The starting design was a nanobody set against a calcineurin-like phosphoesterase family protein from Mesorhizobium sp. J18. All structures and binding outcomes here were predicted by a model, and none was measured.

Target: MERSSKSMICFLGQMTSEVMTHWYSADLHLDHERIIPLCRRPFRSGGEMNSMILQNFWERVRPEDDLWVIGDFAFCEDADRLRDLFGQLPGARRHLVIGNHDGPTTQALPWDSVSHMTEVEDPYADHPVTLCHYPLMTWNGARKGAIHLFGHVHLGAIGWQNALNVGVDMCDFRPITIREAASRARELPQHMHWSEVEHNGT

Starting nanobody: QVQLVESGGGLVQVGGSLRLSCVVSGSVSSLARLGWYRQAPGKRREMVADITFRGNANYAGSVKGRFTISRDNAKKTSYLQMNNVKPEDTGVYYCRLGYRKAYWGQGTQVTVSS

Computed backbone of the complex, before any changes:
């Protein structure tokens, strides 16, 4: 029995194309007052910052989509507050790739997945997408055009060929798609390190 | 407990106008998309319009130019202004809140008569 399935399972008119959008972001730093001056975020307070980031996320992320937070979700250790902040994230499935500020309480929130590093099968990508909070020197398929998305360095680096900083500080405080990320990363310089390694060798 | 209560349905003549309202109550993010869907007898439920917190609206092609969705964020209410209605607009209209899962109202009947 072939799954033509979208028609058969359309209970409430929620049926969309069988392809969901994956949204990528990092370094939200919700409730982190000091991040504002440190990263020159254009907000007057943590409350305003949280509100604007969340509004940007809800404007783009549809209720059927996947949202990938590539670390540093919030600067908070209070479980009730973290649960409240988490409840304000959009998307059918919300995923954490652990950053250095994501303590046990954040990791224990009801994420659909939690990992230190993972590969995503994004329908709009030619290769699995490598997610890690930290910028990697190399990754699976890097030289063949596979995309790596990272955060952590805030305003410190845009990225390089096939690797992009998706932290909110570099993405106008909104999540982006893999097509948007690939478009930005395509024009970035190649790592000199790869060039030397790829010279006729293993 | 999330509740969605539609109102404003009824009988309207072809070419006429009708305004539907949906009030959302309960503990849920006010940033969620609000929408309207409709279902004619024997047909699947279809999207009519939705609107983001910031007021960015999307419409089904069949209603574009005739229907307008709006929202009042303070009142947690969405509105569907239906102008120049046609017989094919007849159906049960459902309010939708787009959260992690969809929340639906019970629906309000709209009947377009000649």
């Amino acid at each position: 029995m072939e799954r033509s399935s979208k028609s058969m399972i359309c209970f409430l008119g929620q049926m969309t194309s069988e392809v969901m959008t994956h949204w990528y972001s990092a370094d939200l730093h919700l409730d982190h007052e000091r991040i504002i001056p440190l990263c020159r975020r254009p907000f007057r307070s943590g409350g305003e910052m949280n509100s604007m980031i969340l509004q940007n996320f809800w404007e783009r992320v549809r209720p059927e989509d996947d949202l990938w937070v590539i670390g540093d979700f919030a600067f908070c250790e209070d479980a009730d507050r973290l649960r409240d902040l988490f409840g304000q994230l959009p998307g059918a499935r919300r995923h954490l790739v652990i950053g250095n500020h994501d303590g046990p309480t954040t990791q224990a929130l009801p994420w659909d997945s939690v990992s230190h590093m993972t590969e995503v099968e994004d329908p709009y990508a030619d290769h699995p997408v490598t997610l890690c909070h930290y910028p990697l020197m190399t990754w699976n398929g890097a030289r063949k055009g596979a995309i790596h998305l990272f955060g952590h360095v805030h305003l410190g680096a845009i990225g390089w060929q096939n690797a992009l900083n998706v932290g909110v500080d570099m993405c106008d405080f909104r999540p982006i798609t893999i097509r948007e990320a690939a478009s930005r990363a395509r024009e970035l310089p190649q790592h000199m390190h790869w060039s030397e390694v790829e010279h006729n060798g293993t | 407990q999330v509740q969605l209560v539609e109102s404003g349905g009824g009988l309207v003549q072809v070419g006429g106008s009708l305004r539907l309202s949906c009030v959302v109550s309960g503990s849920v993010s006010s940033l969620a998309r609000l929408g309207w869907y409709r279902q004619a007898p024997g047909k699947r439920r279809e999207m009519v319009a939705d609107i983001t917190f910031r007021g960015n609206a999307n419409y089904a092609g069949s209603v574009k130019g005739r229907f307008t969705i709006s929202r009042d964020n303070a009142k947690k209410t969405s509105y569907l202004q239906m102008n120049n209605v046609k017989p094919e607009d007849t159906g049960v209209y459902y309010c939708r809140l787009g959260y992690r899962k969809a929340y639906w109202g019970q629906g309000t009947q709209v009947t377009v008569s000649s």

Numbering is sequential along each chain. The binder sat mainly on one target helix. In CDR1, L31 and A32 lay against target W58, while R33 hydrogen-bonded to the backbone of target E59. CDR2 covered target Q55, N56 and E59, and in CDR3, Y99 met target W58 while R100 lay beside target R94.

## Variant 1: L31->I

Binder L31, which packed against target L54, Q55 and W58, became isoleucine. Predicted binding was greatly reduced, and the model could not place the binder reliably. Isoleucine is as hydrophobic as leucine but branches nearer the backbone, a shape that may suit this loop less well.

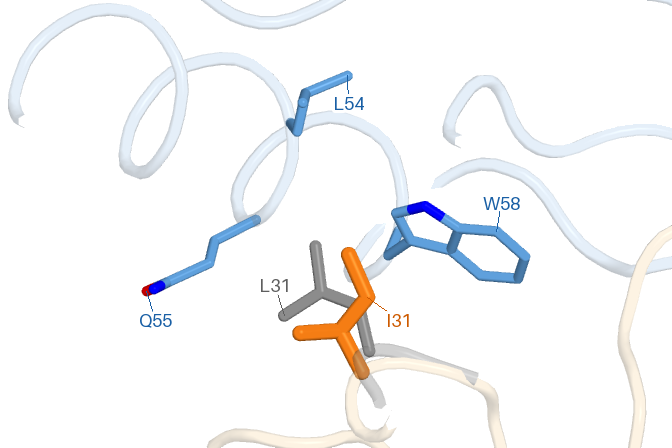
L31->I beside target L54, Q55 and W58, with the old side chain gray, the new one orange and target residues blue. Only one of the repeated predictions is pictured each time, with dashes for its possible hydrogen bonds; the text counts only contacts that most of the models share.

## Variant 2: S29->D and A102->L

Binder S29 in CDR1 only grazed target W58, and A102 in CDR3 had no stable contact. With aspartate and leucine in their places, the design ranked far worse and its placement was uncertain. Either the new charge or the added bulk could have been responsible.

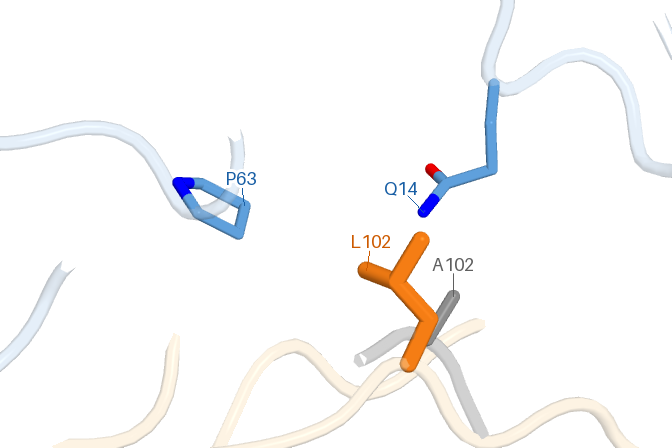
A102->L, overlaid on the earlier pose, with target Q14 and P63.

## Variant 3: N58->D

Binder N58 in CDR2, which made no lasting contact, became aspartate. The substitution was predicted to be advantageous, and this design became the reference, the base for further substitutions. D58 only brushed target R62, but binder D50 gained a salt bridge to that arginine, which also came near binder R33. The extra negative charge probably helped accommodate R62 despite its positive neighbor.

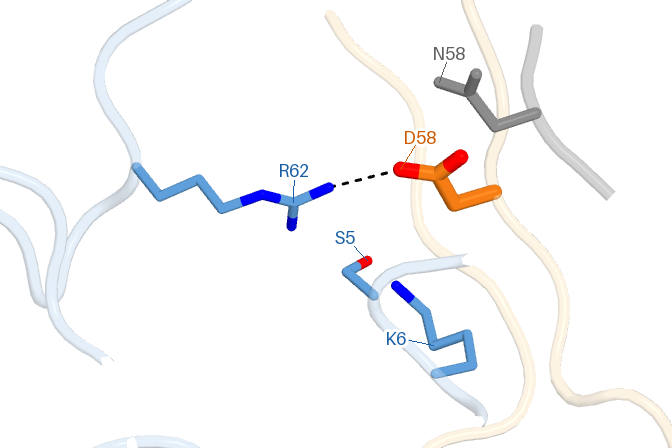
N58->D with target S5, K6 and R62.

## Variant 4: L31->I and Y99->F

Isoleucine again replaced binder L31 on the target helix, while Y99, which lay on target W58 and hydrogen-bonded to the backbone of target G87, lost its hydroxyl. The pair was predicted to be very damaging, leaving no dependable pose. Since L31->I had been harmful alone, this said little about phenylalanine.

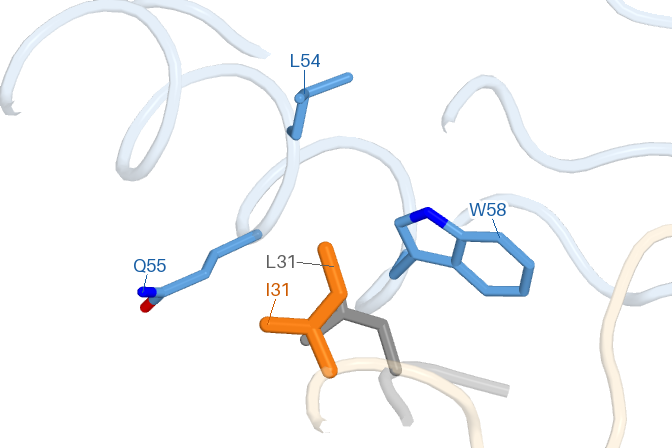
L31->I with target L54, Q55 and W58.

## Variant 5: R33->K

Lysine replaced binder R33, which hydrogen-bonded to the backbone of target E59 and rested against target R62. By the model, the variant was much less likely to bind, and it had no settled position. The charge was unchanged, so arginine's reach and flat, hydrogen-bonding tip were probably what mattered.

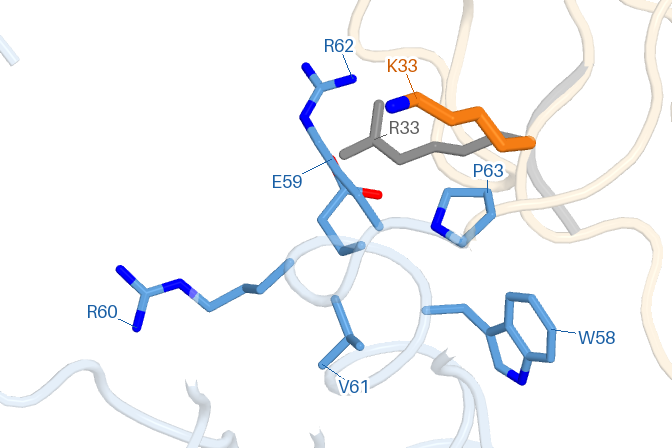
R33->K, overlaid on the earlier pose, with target W58 through P63.

## Variant 6: D58->Y and Y59->E

Two CDR2 neighbors changed: D58, in light contact with target R62, and Y59, which had no consistent partner. The design ranked far below the reference and could not be docked with confidence. Losing the acid near R62 may have contributed, but the two substitutions were not separated.

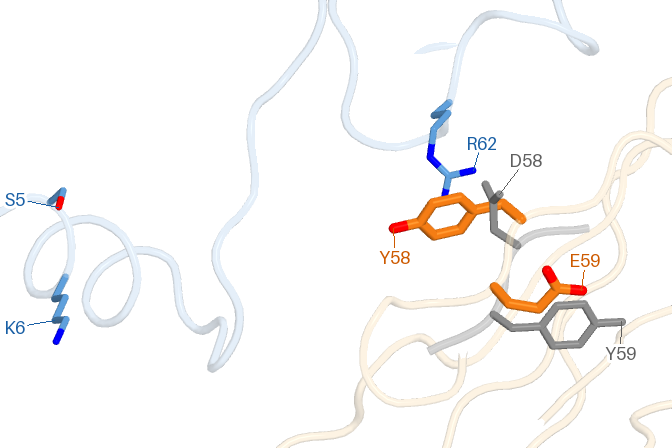
D58->Y and Y59->E with target S5, K6 and R62.

## Variant 7: F53->L and G98->V

Binder F53, resting on target Q55, became leucine, and G98 in CDR3, which skimmed target W58 and P63, became valine. Predicted binding fell sharply, with no trustworthy pose to inspect. Valine may have crowded the interface or restricted the loop, although losing the aromatic ring could also have mattered.

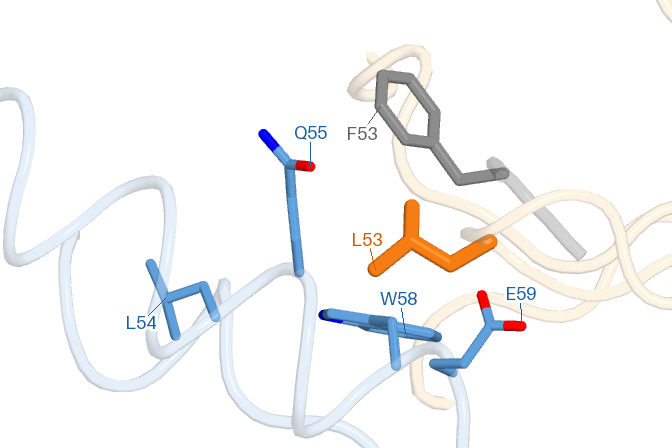
F53->L, overlaid on the earlier pose, with target L54, Q55, W58 and E59.

## Variant 8: L31->V

Binder L31, still against target L54, Q55 and W58, was shortened to valine. This was predicted to be severely damaging, and the binder's placement became uncertain. Valine shares isoleucine's early branch, supporting the inference that side-chain shape mattered here.

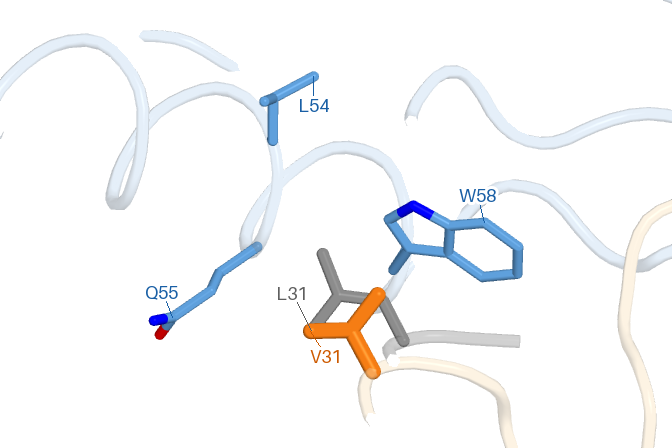
L31->V with target L54, Q55 and W58.

## Variant 9: R100->Q

Binder R100 packed against target R94, bringing two positive charges together. With neutral glutamine there, the design ranked far worse, and no reliable pose emerged. The contacts did not explain the loss, a reminder that an apparently repulsive residue can still be valuable.

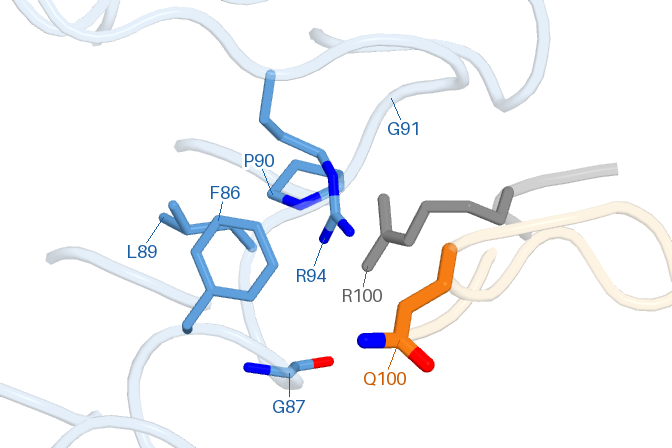
R100->Q with target F86, G87, L89, P90, G91 and R94.

## Variant 10: L31->I and A102->S

Binder L31, on target L54, Q55 and W58, became isoleucine, and A102, without a regular contact, became serine. Predicted binding was reduced. This time a pose held: I31 kept leucine's partners and S102 found none, but binder R54 no longer packed against target N56. Isoleucine could evidently reach the same patch, though perhaps at the cost of nearby fit.

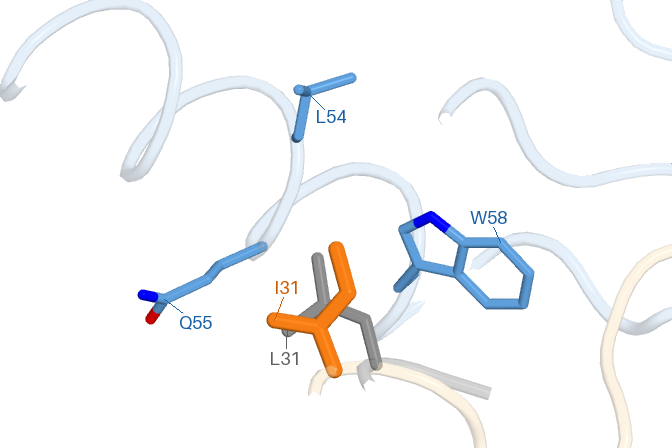
L31->I next to target L54, Q55 and W58.

## Variant 11: Y99->H

Histidine replaced binder Y99, the partner of target W58 and the G87 backbone. The substitution was predicted to be tolerated, ranking about level, and was not carried forward. H99 still lay on W58, but the hydrogen bond disappeared, as did packing between binder R33 and target R62. The bond to G87 therefore seemed dispensable.

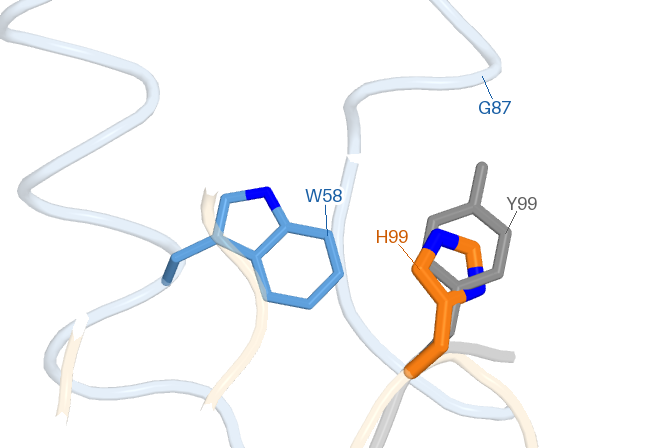
Y99->H with target W58 and G87.

## Variant 12: F53->S

Binder F53, whose ring covered target Q55, became a small, polar serine. The variant ranked worse. The pose shifted, leaving S53 in faint contact with target E59. Binder R96 gained a salt bridge to target E64, while binder R54 lost its packing on target N56. The new charge pair apparently did not make up for the lost helix contacts.

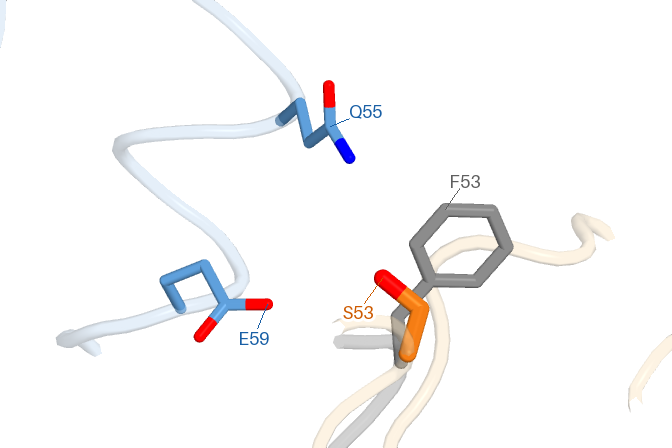
F53->S with target Q55 and E59.

## Variant 13: Y99->A

Binder Y99 was cut back to alanine, removing the ring on target W58 and the hydroxyl near target G87. Predicted binding improved, making this the reference, with N58->D retained. A99 only grazed target W58 and P63, but binder S29 now packed against W58 and binder R100 hydrogen-bonded to the backbone of target A92. Removing bulk may have let the neighbors settle in a way that histidine's ring had not allowed.

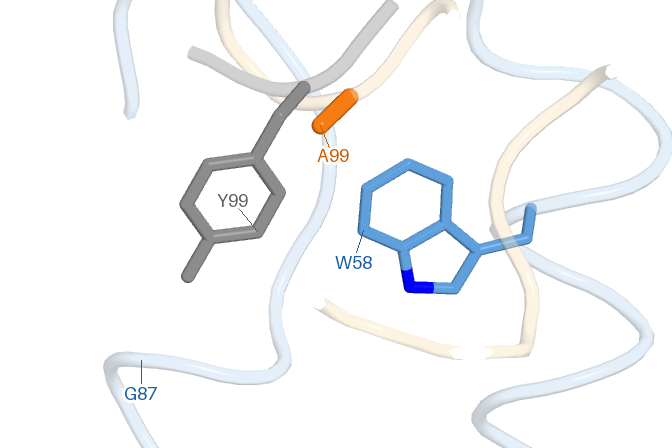
Y99->A with target W58 and G87.

## Variant 14: A32->V and R96->Y

Binder A32, against target W58, became valine, and R96 in CDR3, just reaching target P63, became tyrosine. By the model, this design was far more likely to bind, and it became the reference.

In a shifted pose, V32 spanned target Q55, W58 and E59, and Y96 lay on P63. Binder Y37 also met P63 and hydrogen-bonded to target E64, while binder R33 gained a bond to the W58 backbone. Binder S29 lost its packing on W58, as did binder L31 on target L54 and Q55. Valine plausibly filled space along the helix, and aromatic rings stack well on proline, but neither substitution was tested alone.

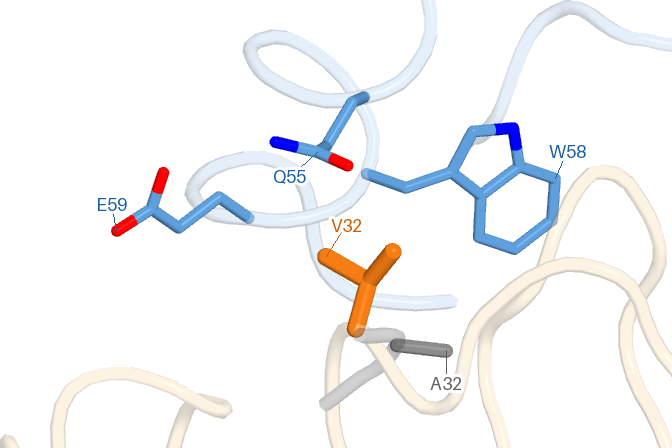
A32->V with target Q55, W58 and E59, the old binder overlaid on the new pose.

## Variant 15: F53->N and K101->Q

Binder F53, now against target Q55 and E59, became asparagine, and K101 in CDR3, at the edge of target W58, became glutamine. Predicted binding was essentially unchanged, and the reference stayed. N53 touched the same partners only lightly, and Q101 brushed target W58 and G87. The ring may have mattered less in this pose, or the two substitutions may have offset each other.

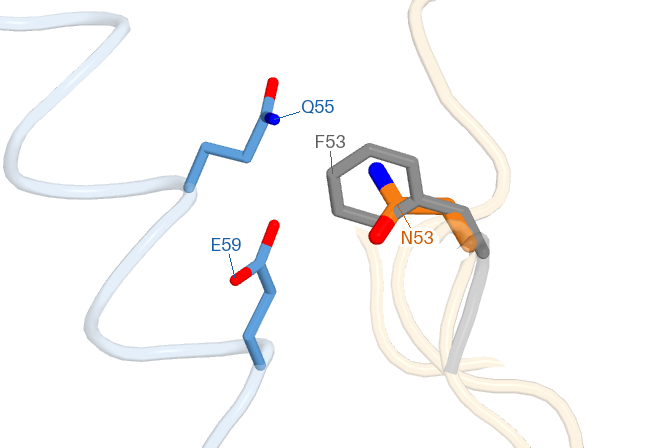
F53->N with target Q55 and E59.

## Variant 16: G98->S

Binder G98, in marginal contact with target W58, became serine. The design ranked far worse. S98 packed against W58, but three binder residues lost interactions: V32 its packing on target Q55, R33 its bond to the W58 backbone, and R54 its packing on target E59. Even a small side chain may have wedged the surfaces apart, consistent with the variant containing G98->V.

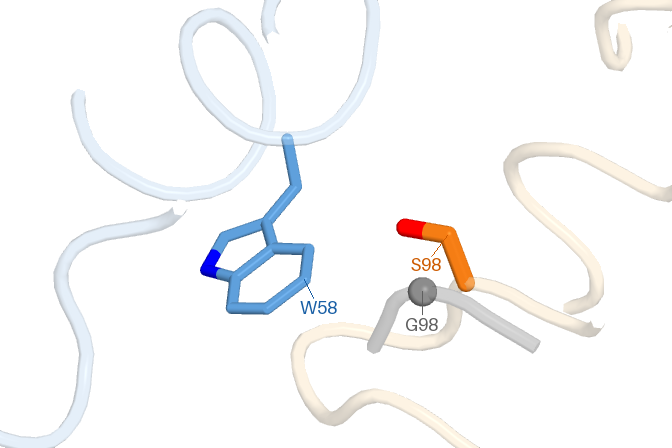
G98->S with target W58.

## The final design and the target's preferences

Variant 14 was the best overall. Carrying A32->V, N58->D, R96->Y and Y99->A, it ranked far better than the start and had a confidently predicted interface.

Final nanobody: QVQLVESGGGLVQVGGSLRLSCVVSGSVSSLVRLGWYRQAPGKRREMVADITFRGNADYAGSVKGRFTISRDNAKKTSYLQMNNVKPEDTGVYYCYLGARKAYWGQGTQVTVSS

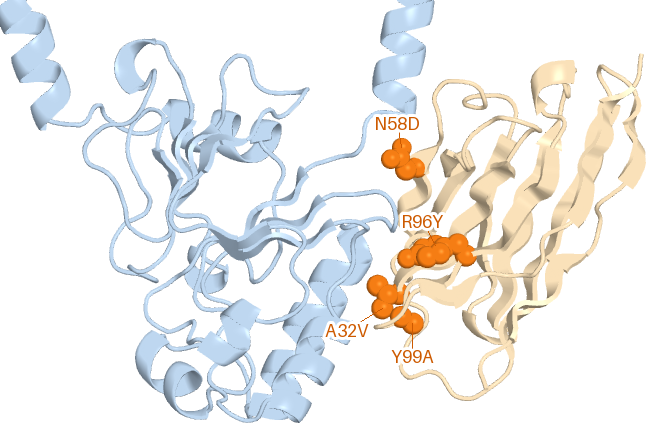
The final complex, with the target pale blue, the binder pale orange and side chains that differ from the start as orange spheres.

Along the target's Q55, W58 and E59, the predictions favored compact hydrophobic packing from binder V32, backbone hydrogen bonds from R33, and CDR2 coverage by T52, F53 and R54, the last forming a salt bridge to E59. In the adjoining target loop, they favored acids at binder 50 and 58 to pair with R62, and aromatic rings at binder 37, 96 and 104 around P63. Binder R44 added a salt bridge to target E18, and binder R100 ended up against target S51, L54 and Q88.

Near target W58, the predictions favored leaving room, with glycine at binder 98 and alanine at 99. They disfavored a side chain at 98 and, in the earlier pose, isoleucine or valine at 31, lysine at 33, serine at 53 and glutamine at 100.